User: I have two sequences to work through. The target is an NlpC/P60 domain-containing protein from Alphaproteobacteria, perhaps just one domain of it.
Target: MSHWSARYVGIPFADHGRDQMGCDCYGLVRLVYRHECGILLPDYQGYGSAEEHAEIAALISGAAAGPDWMPCPGDRPFDLVVFRRGRLATHVGVVVAPGVMLHMVEEDCAKVERIAGPWASRCIGSWRHRELAAS
The binder is a nanobody, numbered sequentially along the chain shown.
Starting binder: DVQLVESGGGLVQPGGSLRLSCAASGDIGTPPRMGWYRQAPGKQRELVATILKFGNANYADSVKGRFTISRDNAKNTVYLQMNSLRPEDTAVYYCNAILIISPDALGNYWGQGTLVTVSS

Structure prediction before any mutation:
Amino acid sequence: MSHWSARYVGIPFADHGRDQMGCDCYGLVRLVYRHECGILLPDYQGYGSAEEHAEIAALISGAAAGPDWMPCPGDRPFDLVVFRRGRLATHVGVVVAPGVMLHMVEEDCAKVERIAGPWASRCIGSWRHRELAAS
Amino acid sequence: DVQLVESGGGLVQPGGSLRLSCAASGDIGTPPRMGWYRQAPGKQRELVATILKFGNANYADSVKGRFTISRDNAKNTVYLQMNSLRPEDTAVYYCNAILIISPDALGNYWGQGTLVTVSS
Repeated sequence: MSHWSARYVGIPFADHGRDQMGCDCYGLVRLVYRHECGILLPDYQGYGSAEEHAEIAALISGAAAGPDWMPCPGDRPFDLVVFRRGRLATHVGVVVAPGVMLHMVEEDCAKVERIAGPWASRCIGSWRHRELAAS
Repeated sequence: DVQLVESGGGLVQPGGSLRLSCAASGDIGTPPRMGWYRQAPGKQRELVATILKFGNANYADSVKGRFTISRDNAKNTVYLQMNSLRPEDTAVYYCNAILIISPDALGNYWGQGTLVTVSS
């Protein structure tokens, strides 16, 4: 039995990383969406801020303002779950299965973890990409 | 380069079934996403179903429960099993494949289409 998430487990954290050699939190999401869904998510590292929370805040602003993302329960593979650190959205994971996400642990590596305890309490929403929700 | 060839269309009575196939050729690897779209006369092309390489499928509401998308990654072929066909399913059906061209670009490829006519 193959698990699409298995190829990403262990990718090291790299500030501004966008590939298999190293990813930040959003970089992992972008890598997964390109490879598994055939969807090229925006790259917010152009001339803008290099901080990871600015990239996640931009994702949330895009979902709220645009048609690409729809609020969802976060119970299907590839749904995004967004978490706060303080008052700002600063972390994102990709749903693997109900209650389970693939995400980048800062200064460590990509892991599959349950969305429980501190993660569940920090969750601010879940979003489904329009091209994956074509119902 | 990359070519998608649909087959399996035809004339069928309401309540009938058809199975569409789309074979992808060229140096394409395994497309992360493939799908079926359709276009009826005078209407915009609309999504029917998509499927990811590990089998996650999504369907338009109008076809849920009646149509099943599947794929054979070894043959780079996607299928659409259409059951309980209705006159409103009459359309040209197009195969679609999304490929990774580069780290920052995707290829969006379409077949030529196969006509499905549902008529009594």
What does the site look like?

Reply: It mixes charge and grease. The target offers arginines (R7, R30, R34, R76), acids (E36, D43, E131) and a nonpolar stretch (C37, G38, I39, L40), with W4, F78 and L132 also in reach. All three binder loops take part. In CDR1, P32 and R33 sit by the target's G38, and R33 also forms a salt bridge with its E131. In CDR2, L52, K53, F54 and N58 spread over several target residues. In CDR3, I98, I100 and L106 supply nonpolar contacts, while D104 pairs with the target's R30. The structures and the binding effects discussed here all come from computer models, not from experiments.

User: The first round puts D104S and A105N together in CDR3. What happens?

Reply: The pair is predicted to be damaging, so the start remains the best design so far. D104 forms a salt bridge with the target's R30, although the target's D43 is also close; A105 only grazes L40. The variant's own contacts aren't modelled reliably. Serine carries no charge, so losing the R30 pairing may contribute, but the two effects can't be separated.

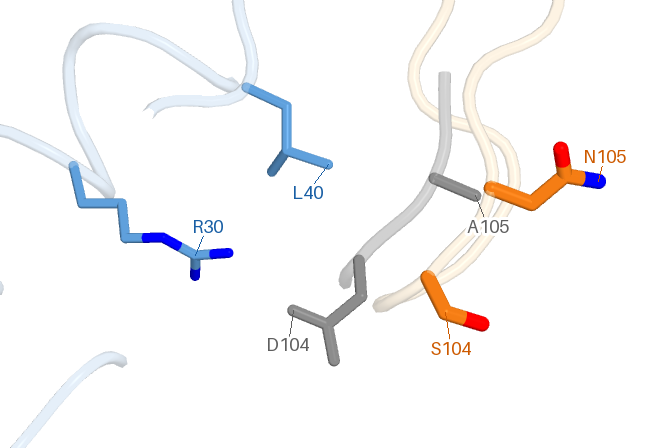
Close-up of D104S and A105N laid onto the earlier design's pose, with the old side chains gray, the new ones orange and the target's R30 and L40 blue. Dashes in these pictures mark polar contacts in a single prediction; the text counts only contacts that most of the models share.

User: Next, T50M and L52R in CDR2, on that same design?

Reply: Predicted to be damaging; neither is kept. T50 has no steady contact with the target, whereas L52 rests against the target's C37, F78 and L132. There is no dependable view of the new contacts. A charged arginine probably suits that nonpolar pocket poorly, though T50M may also play a part.

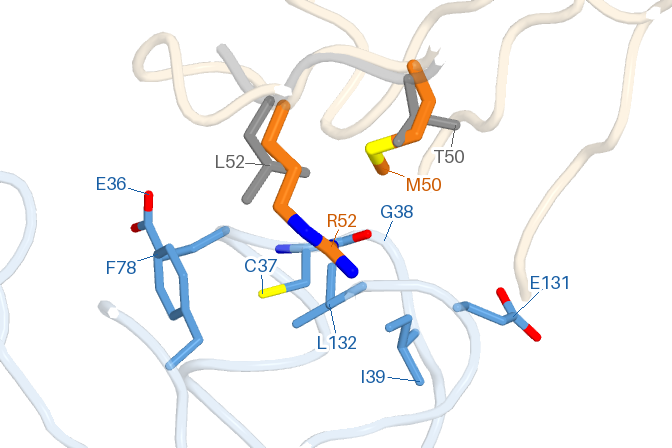
Close-up of T50M and L52R laid onto the earlier design's pose, with the target's E36, C37, G38, I39, F78, E131 and L132.

User: What about P32Y in CDR1 with N58Q in CDR2?

Reply: This round is also expected to be damaging, and the best design so far is unchanged. P32 touches the target's G38. N58 does more: its side chain hydrogen-bonds to R76 and to the backbone of L132, which it also touches. Both replacements are larger, so crowding is possible, but the variant's contacts are too uncertain to show it.

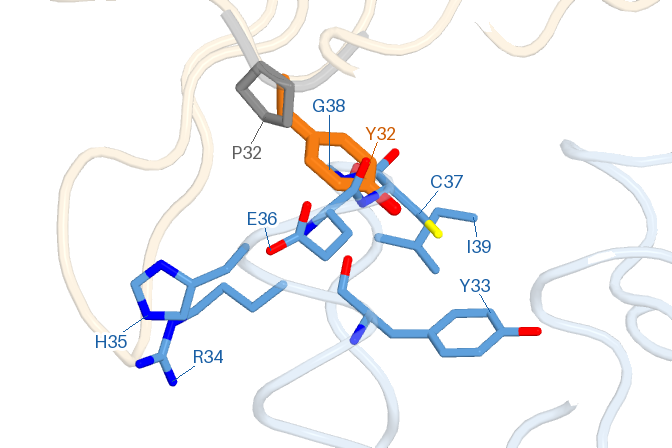
Close-up of P32Y laid onto the earlier design's pose, with the target's Y33, R34, H35, E36, C37, G38 and I39.

User: And Y59F with I98A?

Reply: Together they are predicted to be damaging, and are dropped. Y59 makes only glancing contact with the target's A134 and S135, while I98 in CDR3 sits against G38. Alanine is much smaller than isoleucine, so a weaker contact there is a reasonable guess. The model doesn't place either new side chain with confidence.

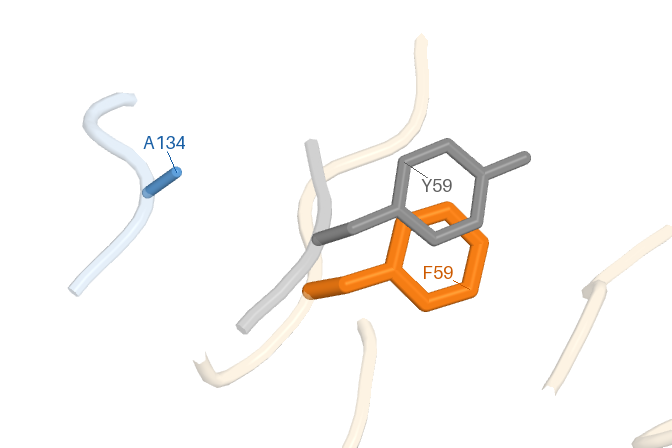
Close-up of Y59F beside the target's A134.

User: Does L52N, alone this time, fare differently from L52R?

Reply: No, it too is predicted to be damaging, and L52 stays. The leucine's neighbours are the target's C37, F78 and L132, and the asparagine's contacts can't be read reliably. Asparagine is uncharged but polar, so polarity itself may be the problem among these nonpolar partners.

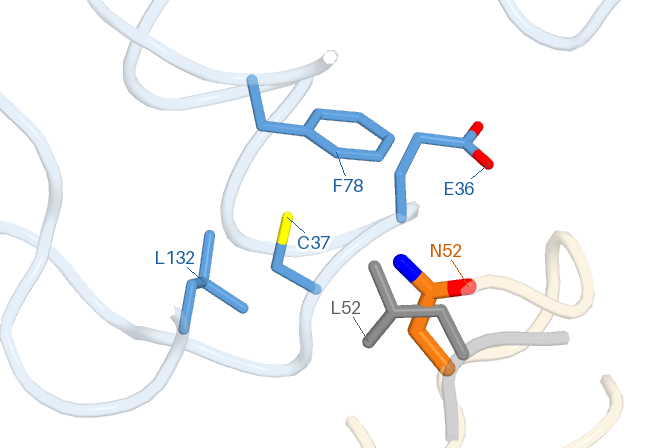
Close-up of L52N laid onto the earlier design's pose, with the target's E36, C37, F78 and L132.

User: I98V is a gentle substitution, one nonpolar side chain for another. Is it accepted?

Reply: It is predicted to be damaging, so I98 is retained. Isoleucine contacts the target's G38; what valine does there is unclear. Valine is slightly smaller, which may cost some of that contact.

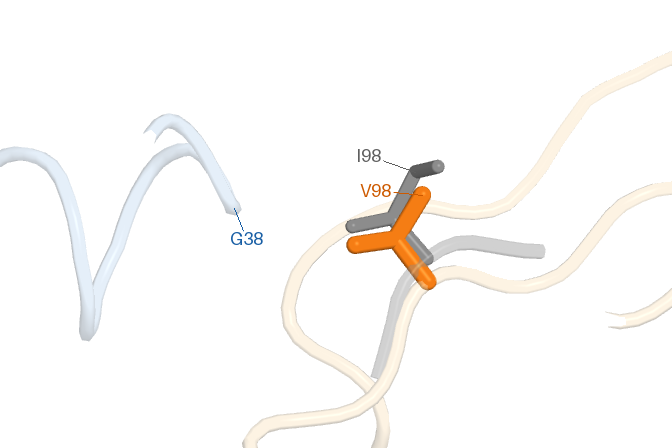
Close-up of I98V beside the target's G38.

User: Further along CDR3, how does L106T do?

Reply: Its predicted effect is damaging, and the substitution isn't carried forward. L106 lies against the target's G38, I39 and L40. Threonine is smaller and more polar, either of which could weaken a nonpolar contact, though its own pose is unreliable.

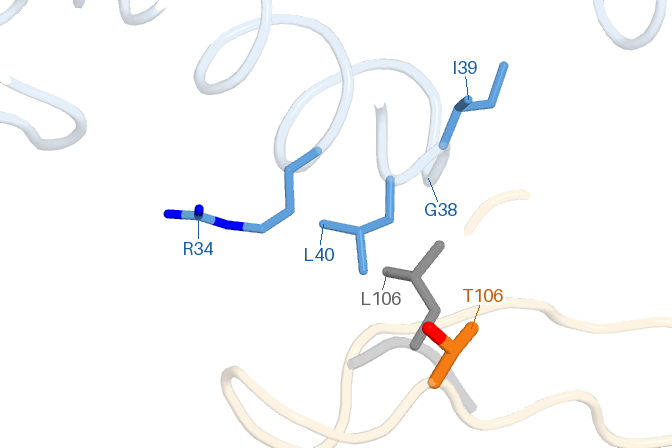
Close-up of L106T laid onto the earlier design's pose, with the target's R34, G38, I39 and L40.

User: Then L106V, which keeps the side chain nonpolar?

Reply: That is predicted to be damaging as well, leaving L106 in place. The same three target residues are at stake, and again the new contacts are uncertain. Since valine is nonpolar, leucine's greater size may matter here, not just its greasiness.

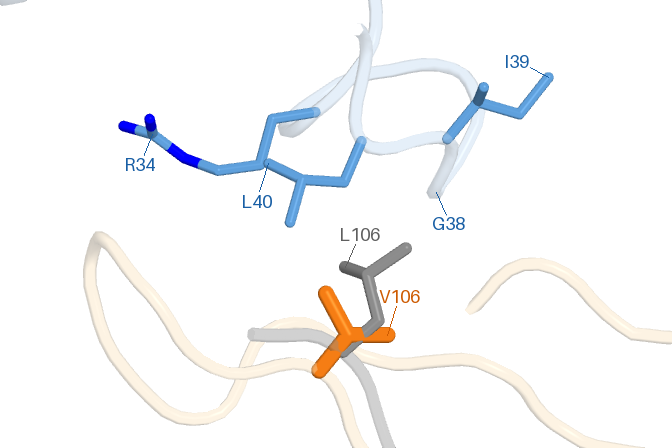
Close-up of L106V laid onto the earlier design's pose, with the target's R34, G38, I39 and L40.

User: What if P32Y is paired with F54Y in CDR2?

Reply: The combination is expected to be damaging, so the starting design is still the one to build on. P32 touches the target's G38 and F54 touches its W4. No trustworthy contacts emerge for either tyrosine, so the reason stays open, as does the share each substitution bears.

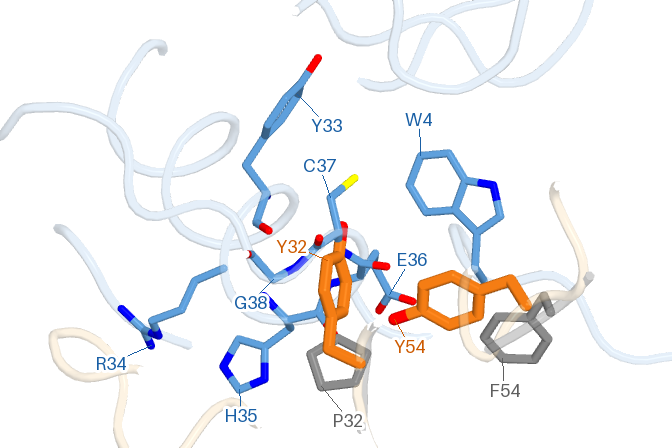
Close-up of P32Y and F54Y laid onto the earlier design's pose, with the target's W4, Y33, R34, H35, E36, C37 and G38.

User: Staying in CDR2, how do K53H and N56Q do together?

Reply: They are predicted to be advantageous, and both are carried forward. K53 pairs with the target's E36 and hydrogen-bonds to the backbone of H35, but sits near the like-charged R7. H53 keeps a hydrogen bond to E36 and gives up the H35 one. N56 barely reaches the target's P77 and F78; Q56 settles against both, and F54 gains contact with F78. Glutamine's extra length probably helps it reach, though the pair can't be split.

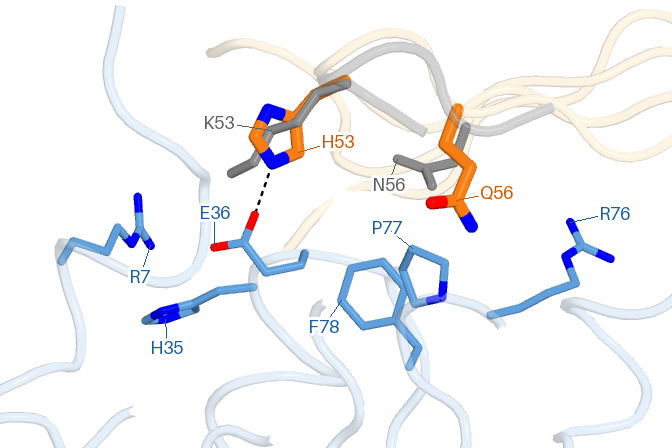
Close-up of K53H and N56Q with the target's R7, H35, E36, R76, P77 and F78.

User: On that new best design, P103R in CDR3?

Reply: Alone, it is predicted to be advantageous, and it joins H53 and Q56. At 103 the binder's backbone already hydrogen-bonds to the target's R34. With arginine, the backbone bonds to both R30 and R34, and the side chain lies against R34. Q56 loses its contact with F78, yet the balance is favorable. The longer side chain likely adds contact, even in an arginine-rich area.

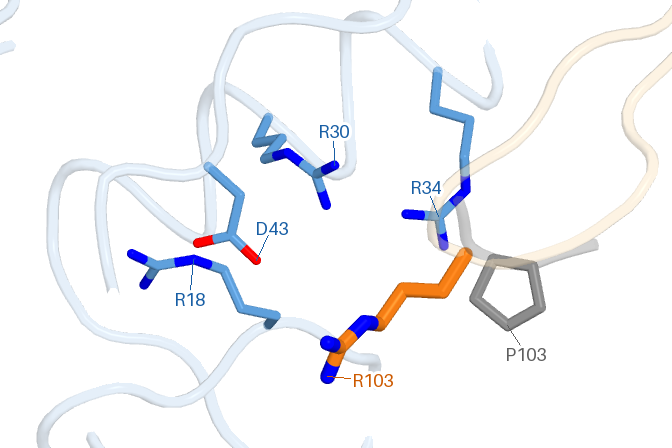
Close-up of P103R with the target's R18, R30, R34 and D43.

User: Now H53K, which restores the original lysine, along with F54S?

Reply: This round is predicted to be advantageous, so K53 and S54 are kept. K53 regains its hydrogen bond to the backbone of the target's H35, but is again near R7 and loses H53's bond to E36. S54 still touches W4 but no longer F78, while Q56 recovers F78 and L52 strengthens its contact with L132. The smaller serine may leave its neighbours more room, though the gain can't be assigned to either substitution.

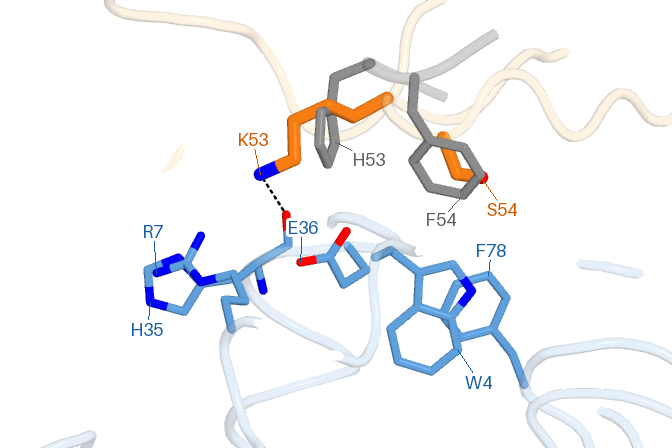
Close-up of H53K and F54S with the target's W4, R7, H35, E36 and F78.

User: Building on that, Q56Y with D104G?

Reply: Predicted to be damaging; Q56 and D104 stay. Y56 gains a hydrogen bond to the target's R76 and still touches P77, but loses F78. G104 has no side chain to pair with R30, leaving only a backbone hydrogen bond to R34, and R103's backbone bonds to R30 and R34 vanish. The lost charge pairing is a plausible cause, but not an isolated one.

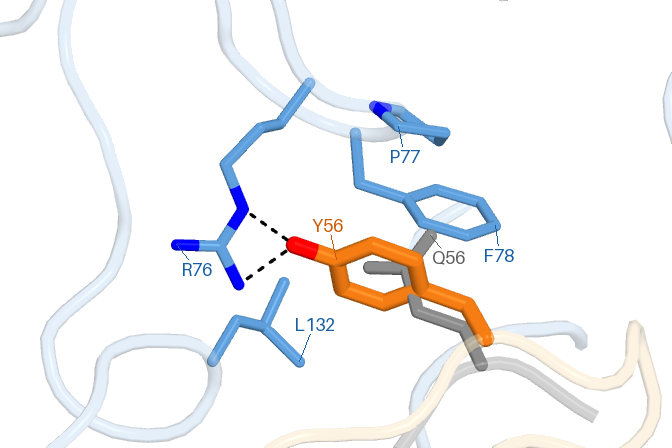
Close-up of Q56Y with the target's R76, P77, F78 and L132.

User: Back at I98, does leucine work?

Reply: I98L is predicted to be damaging and isn't adopted. Isoleucine's contact with the target's G38 shrinks to a graze with leucine. The two are the same size and equally nonpolar, so the side chain's shape may be what counts.

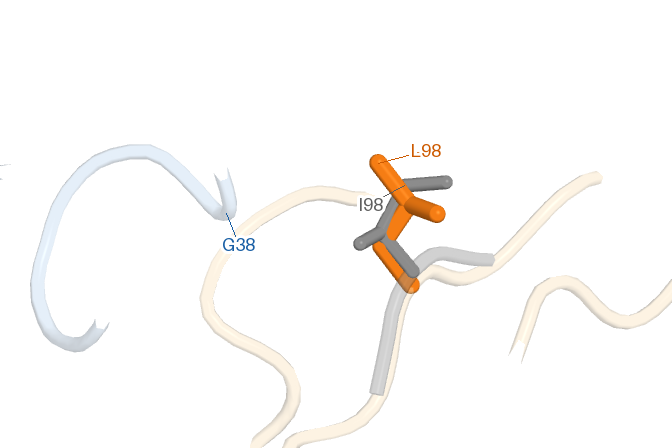
Close-up of I98L beside the target's G38.

User: And Q56S by itself?

Reply: That is predicted to be damaging, so Q56 holds its place. Glutamine touches the target's P77 and F78; serine makes no steady contact, probably because it is too short. The backbone hydrogen bond from R103 to R30 also disappears.

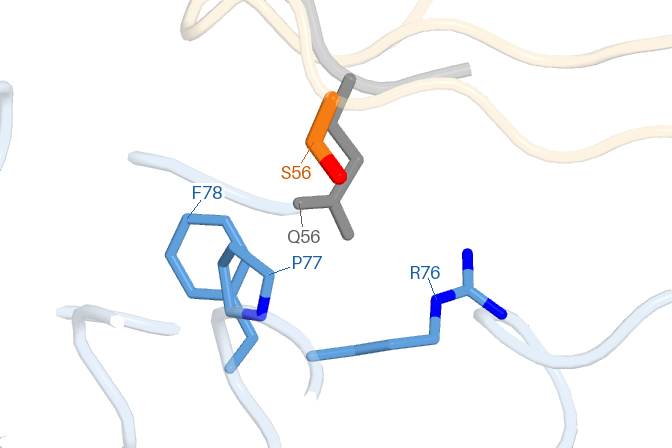
Close-up of Q56S with the target's R76, P77 and F78.

User: What does R33P do in CDR1?

Reply: It is predicted to be severely damaging, and R33 remains. R33 forms a salt bridge with the target's E131 and a side-chain hydrogen bond to the backbone of G38. Proline's uncharged side chain can do neither, which probably explains much of the loss, even though its own pose is uncertain.

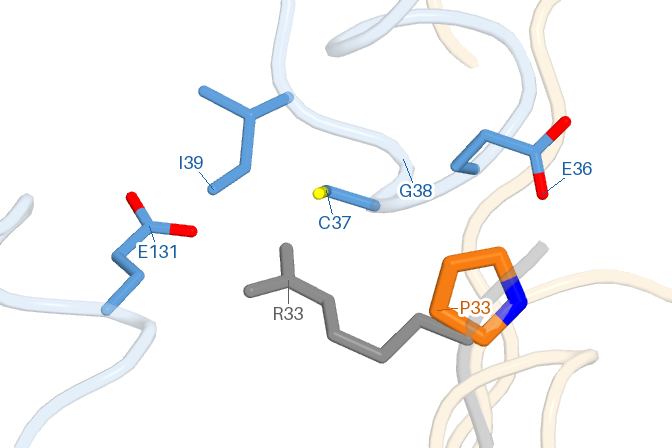
Close-up of R33P laid onto the earlier design's pose, with the target's E36, C37, G38, I39 and E131.

User: And P32R together with K53D?

Reply: The pair is predicted to be severely damaging, so neither is kept. P32 touches the target's E36 and G38; K53 hydrogen-bonds to the backbone of H35 despite the nearby R7. An aspartate near R7 might look attractive on charge alone, so the known contacts don't explain the size of the drop, and the new ones are unclear.

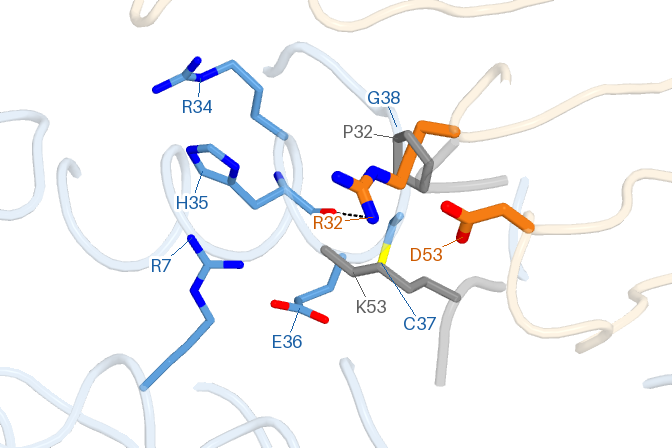
Close-up of P32R and K53D with the target's R7, R34, H35, E36, C37 and G38.

User: So which design comes out on top?

Reply: The one carrying F54S, N56Q and P103R, with K53 back to its original lysine. It is predicted to be far better than the start, though its modelled interface earns only moderate confidence.
Final binder: DVQLVESGGGLVQPGGSLRLSCAASGDIGTPPRMGWYRQAPGKQRELVATILKSGQANYADSVKGRFTISRDNAKNTVYLQMNSLRPEDTAVYYCNAILIISRDALGNYWGQGTLVTVSS

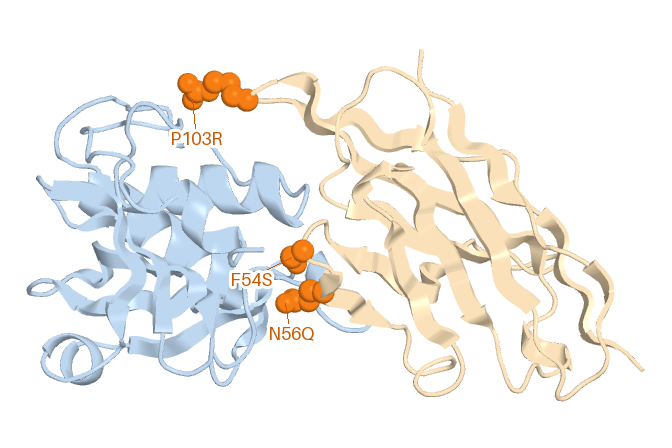
The whole final complex, with the target pale blue, the binder pale orange and the side chains that differ from the start shown as orange spheres.

User: What does this target seem to want from a binder?

Reply: The predictions favor a nonpolar core ringed by well-placed charges. Keep leucine at 52, against the target's C37, F78 and L132, and avoid polar or charged residues there. Keep leucine at 106, by G38, I39 and L40, where even valine falls short. At 98, isoleucine is favored over valine and leucine, and probably over alanine, which was tried only alongside Y59F.

For charge, R33 matters most clearly: it answers E131, and proline there is very costly. D104 probably matters for its pairing with R30, though both of its replacements came with another substitution. Arginine at 103 is favored on its own evidence; in the final model it also pairs with D43.

At 56, glutamine seems to have a useful length: serine is too short, and tyrosine did poorly, but only alongside D104G. The rest is less certain. Serine at 54 and either lysine or histidine at 53 appear in improved designs, always in pairs. Changes at P32 fared badly each time, but never alone, so leaving it as proline is the cautious choice.